The nanobody in this study covered a mostly helical patch on its target, a dynein heavy chain linker domain-containing protein from Opisthokonta. On that patch, hydrophobic side chains lie among charged glutamates, lysines and arginines. Every structure and binding effect described here is a computed prediction, and none was measured.

Target sequence: MAMKLSPYYKQFEEDALAWEDKLNRINALFDVWIDVQRRWVYLEGIFTGSADIKHLLPIETSRFQGVSTEFLGLMKRVAKSPLVIDVLNIPNSQRQLERLADLLGKIQKALGEYLERERSSFPRQVIFEWPALYFVNVV

Starting nanobody: EVQLVESGGGLVQAGGSLGLSCSASGLILFIYSTGWYRQAPGKQREFVARINSRGSTGYADTVKGRFTISRDNAKNTVYLQMNSLKPEDTAVYYCSSLTLFDERYWGQGTLVTVSS

Here is the predicted structure of the unmutated complex.
């Protein structure tokens, strides 16, 4: 134990702290990413599968199309990267995902209020049981 | 296409009553905050009444107790029942709906004239 203050020990400690920070940032980013992806796939199935919804909720449909363009663009950028850690190099990606989550929440709220009043025509369980495997495999 | 169409405006004597309606297409009114504004000649457009998605209502102080806002979800229509009308209520009345994205839509308006 005579060398606990060696230069190599201090360098190792600094490297370990840097990796811990990167892992914490990755976890924070993917927490919001998973929320966005869950909401996006749920709504994507509804909006692409129903002409009636597009006609009845044109404002929410237009907003969802914008969200889809942004999220698909982000997914394509991530899909080109060989390393998960490279996602931290996408500028403003966490802020973008947080904004998309807010928009998706508002779209989902509007859709939910409409569907509550039209339950007999559009069973809720069909909407909410989209395969979780699709969410994981797209990313 | 989103449209709000007001109807029911006209000439009425002071102390009388008039019912306005606002029908919507391309927009489901019970999802949003929908209400009435009015604009008298030479004045700014002012709030009259609103009803939100949960059915909670709000009124301008100048119309409380005289005006009642209501909604028929099946007809996608919002109503303004105006009682005890005064010459000061003379204005063009506009239907308005505020989306969850803070976008406000307006109708073309219906004229209400209250004669003394």
């Amino acid at each position: 134990m005579a060398m606990k203050l060696s230069p190599y020990y201090k360098q190792f400690e600094e490297d370990a702290l840097a990796w811990e920070d990167k892992l914490n940032r990755i976890n924070a980013l993917f927490d919001v990413w998973i929320d966005v992806q869950r909401r996006w796939v749920y709504l994507e199935g509804i909006f692409t599968g129903s002409a009636d919804i597009k006609h009845l909720l044109p404002i929410e449909t237009s907003r969802f199309q914008g969200v889809s363009t942004e999220f698909l663009g982000l997914m394509k950028r991530v899909a080109k990267s060989p390393l998960v850690i490279d996602v931290l190099n996408i500028p403003n990606s966490q802020r973008q995902l947080e904004r998309l989550a807010d928009l998706l929440g508002k779209i989902q709220k509007a859709l939910g209020e409409y569907l509550e009043r039209e339950r007999s025509s559009f069973p809720r369980q069909v909407i909410f049981e989209w395969p979780a495997l699709y969410f994981v495999n797209v990313v | 296409e989103v449209q709000l169409v007001e109807s029911g405006g006209g000439l009425v004597q002071a102390g009388g009553s008039l019912g306005l309606s606002c029908s919507a297409s391309g927009l489901i009114l019970f999802i949003y905050s929908t209400g009435w504004y009015r604009q008298a000649p030479g004045k700014q457009r002012e709030f009259v009444a609103r009803i939100n998605s949960r059915g909670s209502t709000g009124y301008a102080d100048t119309v409380k107790g005289r005006f009642t806002i209501s909604r028929d979800n099946a007809k996608n229509t919002v109503y303004l029942q105006m009682n005890s009308l005064k010459p000061e209520d003379t204005a063009v009345y506009y239907c308005s709906s505020l989306t969850l994205f803070d976008e406000r839509y307006w109708g073309q308006g219906t004229l209400v004239t209250v004669s003394s």

Residues are numbered sequentially along each chain, with no antibody numbering scheme. The starting design, which served as the first lead, met the target mainly through its CDR1 and CDR3 loops. Substitutions always refer to the nanobody.

## Design 1: Leu100Phe

Leu100Phe, in CDR3, made the nanobody more likely to bind, by the model. The leucine had rested against the target's Lys109 and Ala110, and the phenylalanine kept those contacts while also reaching Lys106. A broad ring can cover both a small alanine and the hydrocarbon stems of lysines, which probably suited this stretch of helix. Elsewhere, the nanobody's Arg71 no longer sat near the like charge of the target's Arg117. This design became the current lead.

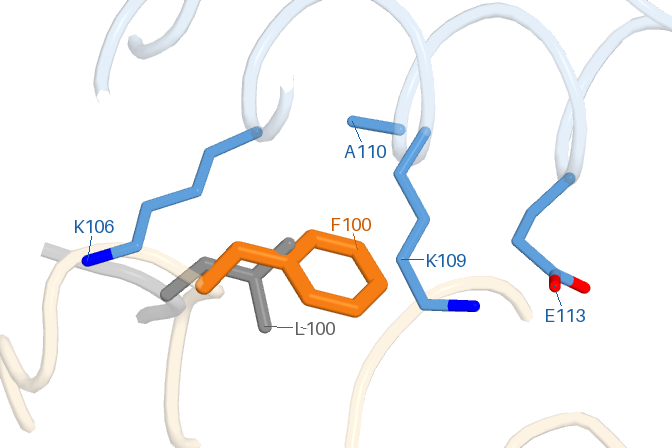
Leu100Phe, with the old side chain in gray, the new one in orange, and the target's Lys106, Lys109, Ala110 and Glu113 in blue. Only one of the repeated predictions is pictured each time, with dashes for its possible hydrogen bonds; the description keeps to bonds found in a majority of the models.

## Design 2: Ile31Met and Phe101Trp

With Ile31Met in CDR1 and Phe101Trp in CDR3, the modelled interaction became far weaker, and the nanobody could not be placed reliably. In the lead, Ile31 lay against the target's Ala110 and Tyr114, while Phe101 nestled among the target's Ile59, Glu60, Arg63, Leu103, Lys106 and Ile107. Tryptophan may have been too large for such an enclosed spot, though the flexible methionine could also have been responsible. Neither substitution was kept.

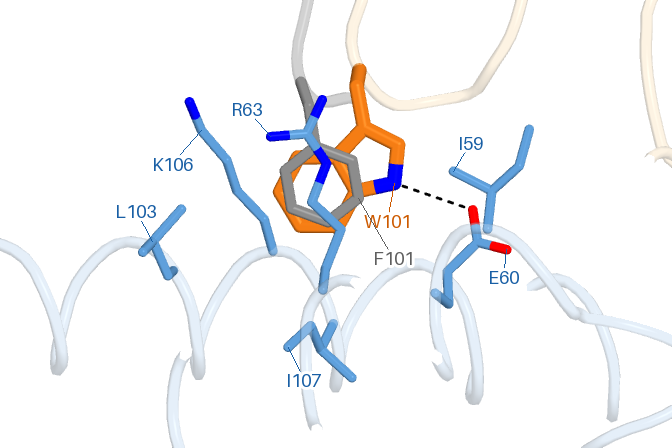
Phe101Trp among the target's Ile59, Glu60, Arg63, Leu103, Lys106 and Ile107.

## Design 3: Ile31Leu and Tyr32Phe

Pairing Ile31Leu with Tyr32Phe in CDR1 left the nanobody much less likely to bind, by the model. No trustworthy arrangement of the complex emerged. The hydrogen bond between Tyr32 and the target's Glu60 may have been the issue, since phenylalanine lacks tyrosine's hydroxyl. Leucine also branches at a different carbon from isoleucine, which could have spoiled the fit against the target's Ala110 and Tyr114. The lead stayed as it was.

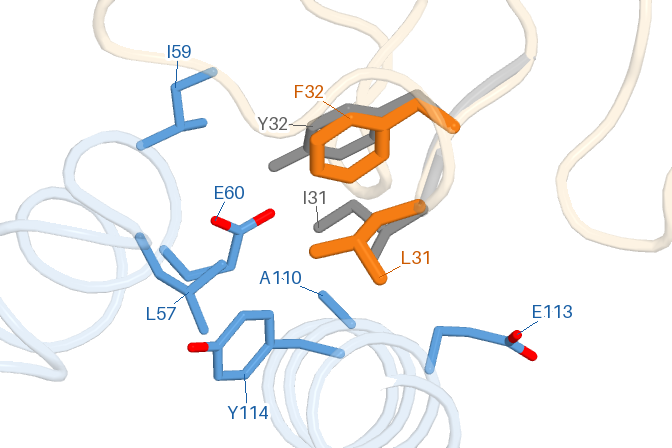
Ile31Leu and Tyr32Phe laid onto the earlier design's pose, near the target's Glu60, Ala110 and Tyr114.

## Design 4: Ile28Leu and Phe30Lys

The CDR1 substitutions Ile28Leu and Phe30Lys strengthened the modelled interaction. Phe30 had leaned on the target's Tyr114 and Arg117, whereas the lysine formed a salt bridge with the target's Glu118. Leu28 kept the isoleucine's contact with the target's Tyr114 but lost the one with Leu56.

Other residues adjusted too. The nanobody's Ile31 reached the target's Leu57, Ser53 gained a hydrogen bond to Arg117, and Phe100 met Glu113, while Arg54 gave up a salt bridge with Glu113. The lysine's charge pairing is a plausible source of the gain, but neither substitution was tested alone. Both were carried forward in the new lead.

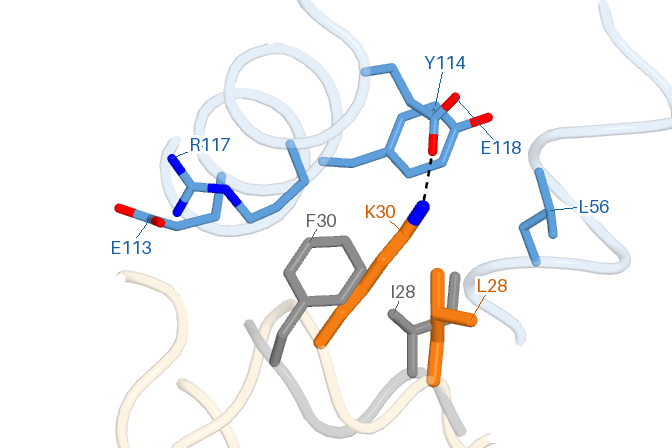
Phe30Lys and Ile28Leu beside the target's Leu56, Tyr114, Arg117 and Glu118.

## Design 5: Tyr32Arg

Tyr32Arg made binding far less likely, by the model, which found no convincing position for the nanobody. The tyrosine had been hydrogen bonded to the target's Glu60, and in principle an arginine could pair with that acidic side chain. The result suggests that the shape and reach of the rigid tyrosine mattered more than an opposite charge. The current lead kept Tyr32.

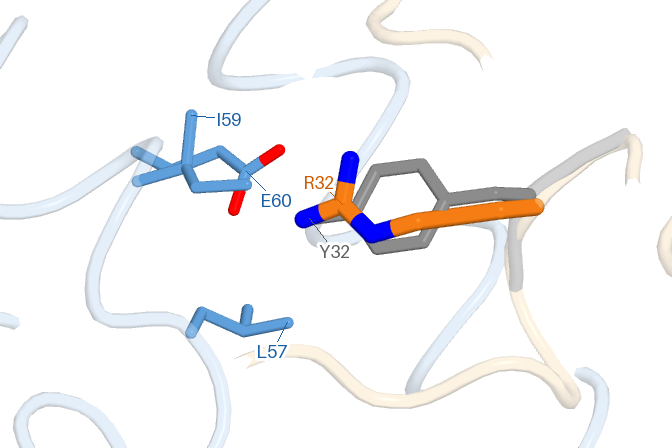
Tyr32Arg laid onto the earlier design's pose, with the target's Leu57, Ile59 and Glu60.

## Design 6: Ile31Phe and Ser53Arg

Ile31Phe in CDR1 came with Ser53Arg in CDR2, and the modelled interaction weakened sharply. The placement of the nanobody became too uncertain to read new contacts. In the lead, Ile31 fitted against the target's Leu57, Glu113 and Tyr114, and Ser53 made hydrogen bonds to the target's Glu113 and Arg117. Both replacements were bulkier, and the arginine would have brought positive charge toward Arg117. Crowding or repulsion could explain the loss, and the pair was dropped.

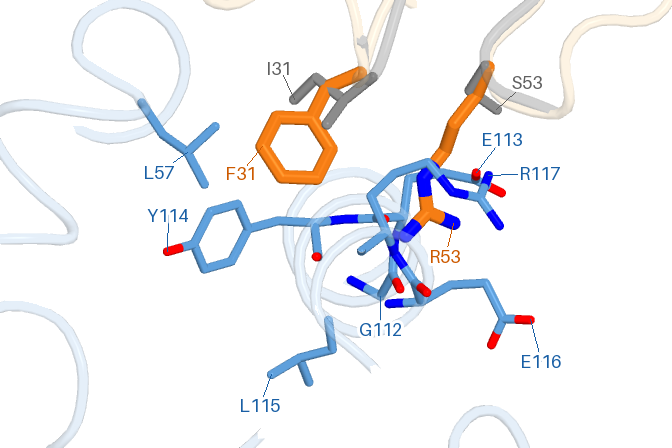
Ile31Phe and Ser53Arg laid onto the earlier design's pose, near the target's Leu57, Glu113, Tyr114 and Arg117.

## Design 7: Leu28Phe and Tyr32Ser

A nanobody carrying Leu28Phe and Tyr32Ser in CDR1 was much less likely to bind, by the model, and had no dependable docked position. Serine has a hydroxyl, but is probably too short to reach the target's Glu60 as tyrosine did. The larger ring at position 28 might also have fitted poorly where leucine had met the target's Tyr114. The two effects could not be separated, and the lead was unchanged.

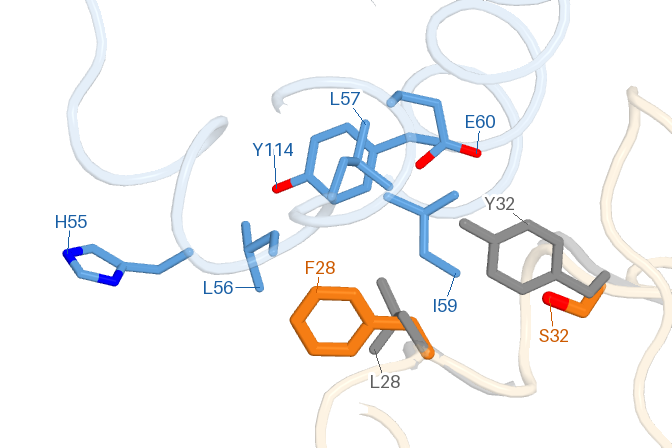
Leu28Phe and Tyr32Ser laid onto the earlier design's pose, near the target's Leu56, Glu60 and Tyr114.

## Design 8: Tyr105His

After Tyr105His, at the end of CDR3, the modelled interaction was about as strong as before. Both side chains only grazed the target's Ile59, so this peripheral position probably had little to lose from a smaller, more polar ring. The nanobody's Ile31 slipped away from the target's Leu57 with no evident cost. The current lead retained its tyrosine.

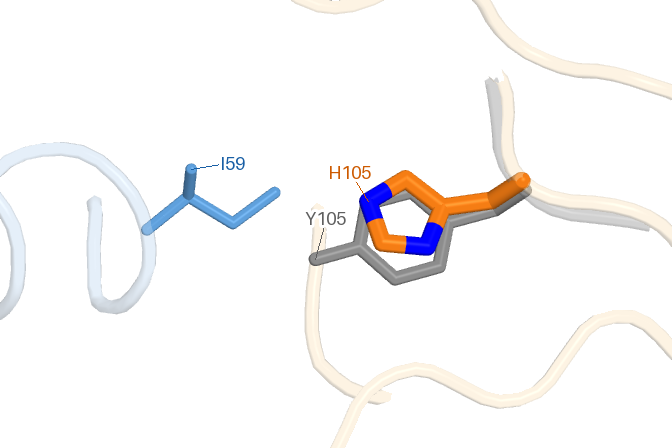
Tyr105His next to the target's Ile59.

## Design 9: Phe100Asp and Tyr105Trp

Together, Phe100Asp and Tyr105Trp in CDR3 weakened the modelled interaction. Where the phenylalanine had covered the target's Lys109, Ala110 and Glu113, the aspartate formed a salt bridge with Lys109 and met Lys106, with a hydrogen bond involving the backbone. Trp105 made fuller contact with the target's Ile59.

However, the whole nanobody shifted. Its Lys30 switched from the target's Glu118 to Glu113, Ile31 left Leu57 and Tyr114 for Ala110, and Leu28 picked up Arg117. The new contacts apparently did not repay the loss of the old arrangement, and neither substitution was adopted.

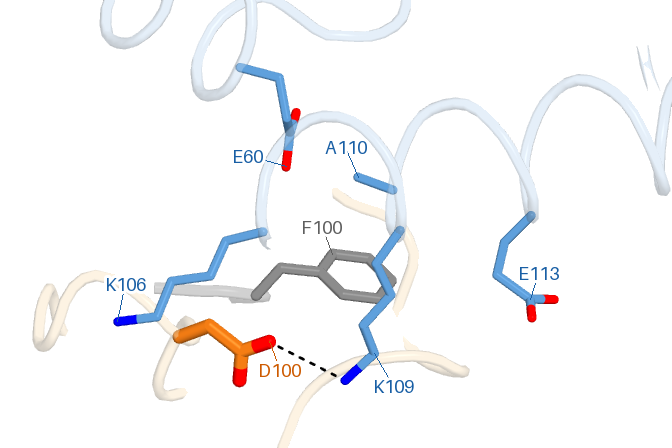
Phe100Asp with the target's Glu60, Lys106, Lys109, Ala110 and Glu113.

## Design 10: Ile31Leu

On its own, Ile31Leu made the nanobody less likely to bind, by the model. Isoleucine had touched the target's Leu57, Glu113 and Tyr114, but leucine held only Tyr114. The nanobody's Ser53 also lost its hydrogen bond to the target's Arg117. Since the two side chains are isomers, shape was the likely cause, with isoleucine's branch near the backbone fitting better. This substitution may therefore have contributed to the loss in design 3. Ile31 stayed in the lead.

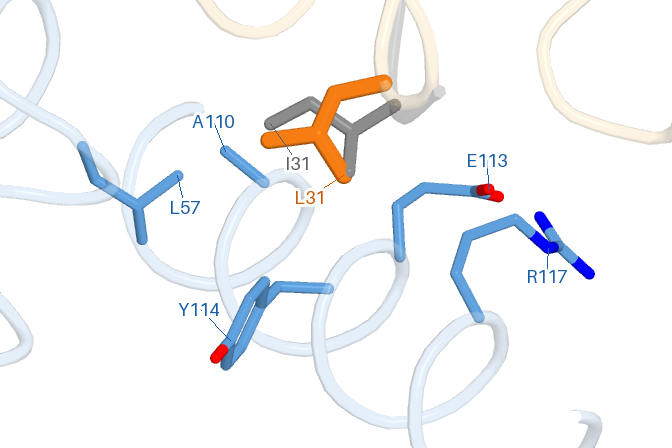
Ile31Leu against the target's Leu57, Ala110, Glu113, Tyr114 and Arg117.

## Design 11: Gly26Phe and Leu27Met

With Gly26Phe and Leu27Met at the start of CDR1, the modelled interaction grew stronger. Phe26 only brushed the target's Pro58 and Ile59, as the glycine had, and Met27 took over leucine's contact with Ile59. The nanobody's Ser53 lost its hydrogen bond to the target's Arg117. These contacts do not explain the gain, although replacing a flexible glycine might have steadied the loop. The pair went forward into the new lead.

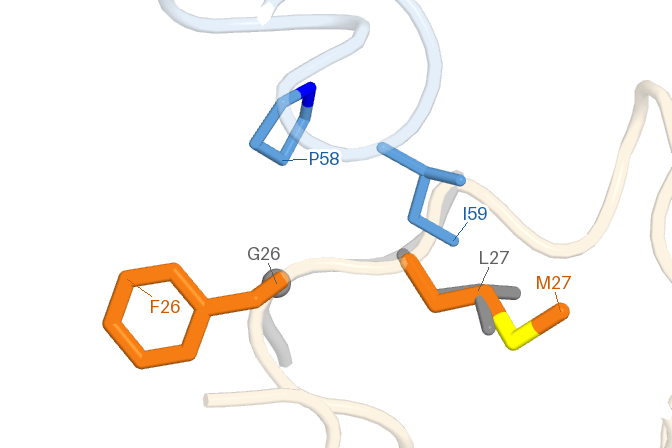
Gly26Phe and Leu27Met beside the target's Pro58 and Ile59.

## Design 12: Ile31Glu and Phe100Trp

Binding became far less likely, by the model, when Ile31Glu in CDR1 was combined with Phe100Trp in CDR3. The prediction did not settle on a reliable complex. Ile31 had lain against the target's Glu113 and Tyr114, so glutamate would have replaced a hydrophobic contact with a negative charge beside another. Tryptophan may also have overfilled the space that Phe100 occupied over the target's Lys109, Ala110 and Glu113. Both were set aside.

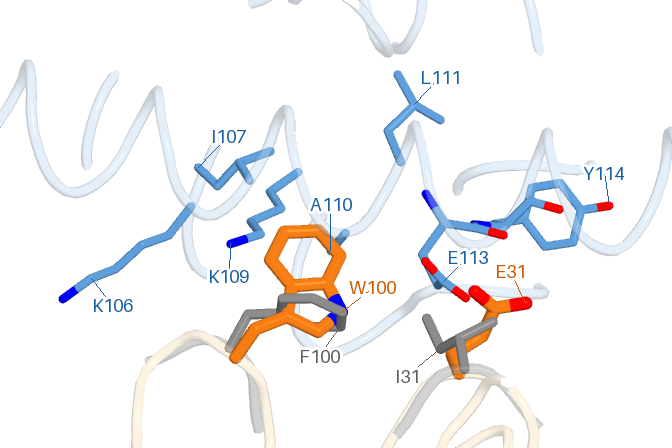
Ile31Glu and Phe100Trp laid onto the earlier design's pose, near the target's Lys109, Ala110, Glu113 and Tyr114.

## Design 13: Phe26Met and Phe100Leu

Phe26Met in CDR1 and the reversion Phe100Leu in CDR3 produced a much weaker modelled interaction. Met26 sat more closely against the target's Pro58, but Leu100 touched only Ala110, giving up Lys109 and Glu113. The nanobody also lost the links from its Lys30 to the target's Glu118, Ile31 to Tyr114, and Ser53 to Glu113. In exchange, Ile31 met Ala110 and Tyr105 met Ile59. The result agreed with design 1 in favoring phenylalanine at position 100, though the methionine may have shared the blame. The current lead stood.

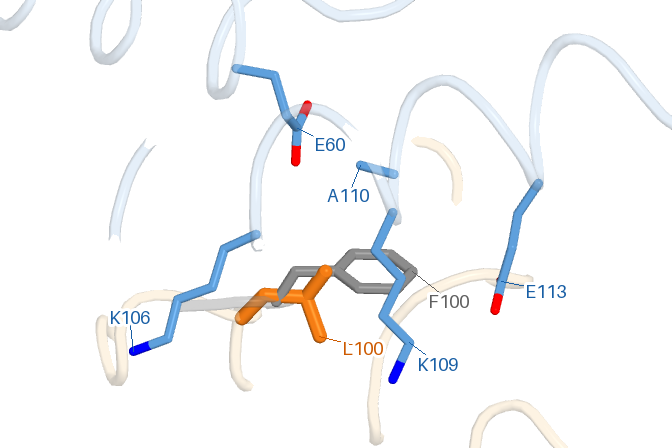
Phe100Leu with the target's Glu60, Lys106, Lys109, Ala110 and Glu113.

## Design 14: Met27Phe

The single CDR1 substitution Met27Phe left the nanobody far less likely to bind, by the model. Both side chains rested on the target's Ile59. Elsewhere, the nanobody's Lys30 gained contact with the target's Arg117, and Ser53 no longer pressed against Glu113. Such modest changes hardly account for so large a drop, but a rigid ring may have fitted the loop less well than a pliable chain. Met27 was retained.

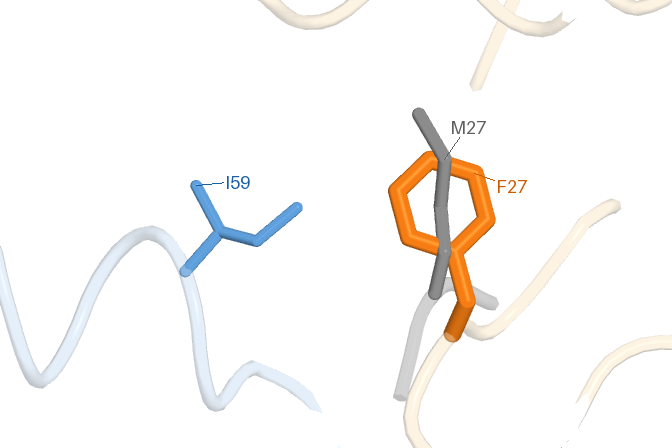
Met27Phe against the target's Ile59.

## Design 15: Phe26Ile and Arg54Ile

The modelled interaction was much weaker with Phe26Ile in CDR1 and Arg54Ile in CDR2. Ile26 made closer contact with the target's Pro58. Ile54 only skimmed the target's Arg117, removing the like-charge pairing that Arg54 had made with it. Both changes looked helpful locally, so the contacts leave the loss unexplained. Neither was carried forward.

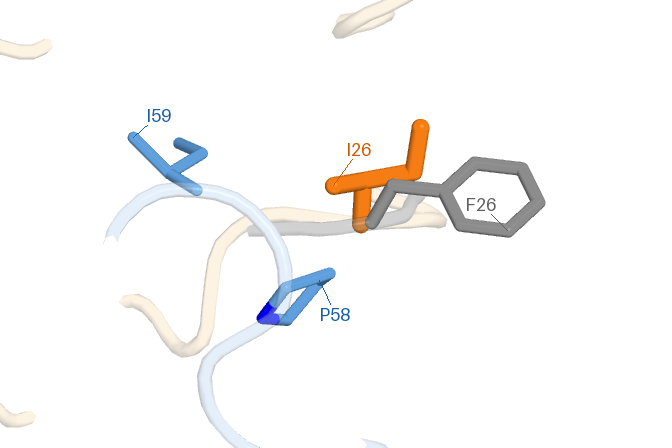
Phe26Ile beside the target's Pro58 and Ile59.

## What the target wants from a binder

The best nanobody overall was design 11, which carried Gly26Phe, Leu27Met, Ile28Leu, Phe30Lys and Leu100Phe. It was far more likely to bind than the starting design, by the model, and its interface was predicted with confidence.

Final nanobody: EVQLVESGGGLVQAGGSLGLSCSASFMLLKIYSTGWYRQAPGKQREFVARINSRGSTGYADTVKGRFTISRDNAKNTVYLQMNSLKPEDTAVYYCSSLTFFDERYWGQGTLVTVSS

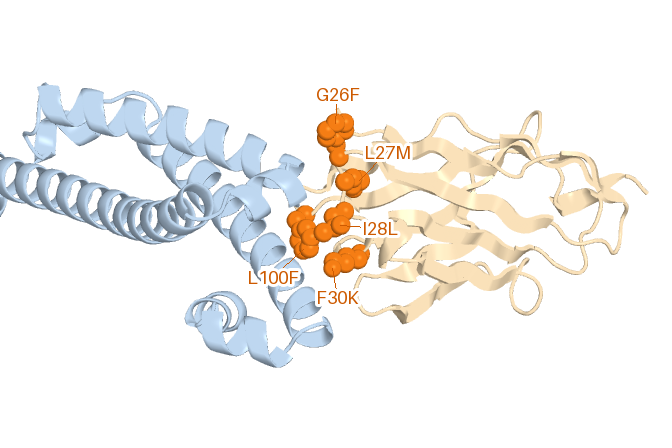
The final complex, with the target in pale blue, the nanobody in pale orange, and side chains that differ from the start as orange spheres.

In CDR3, the predictions favored phenylalanine at position 100, spread over the target's Lys109, Ala110 and Glu113. Beside it, Phe101 filled the site lined by the target's Ile59, Leu103 and Ile107. The nanobody's Glu103 paired with the target's Arg63, and its Val2 and Thr99 rested on Ile59, though those positions were never varied.

In CDR1, the predictions favored isoleucine at 31 against the target's Glu113 and Tyr114, and tyrosine at 32 for its hydrogen bond to Glu60. Leucine at 28 on Tyr114 and lysine at 30 opposite Glu118 helped as a pair, as did phenylalanine at 26 and flexible methionine at 27 near Ile59. In CDR2, the small Ser53 supplied a hydrogen bond to the target's Glu113.

The clearest substitutions to avoid were leucine at 31, arginine at 32 and phenylalanine at 27, each of which weakened predicted binding on its own. Tryptophan at 100 or 101, arginine at 53 and replacements for Phe26 also fared poorly, but only appeared alongside other changes. Overall, the predictions favored closely fitting hydrophobic side chains with polar partners around them, and an added salt bridge or a relieved repulsion did not guarantee a better design.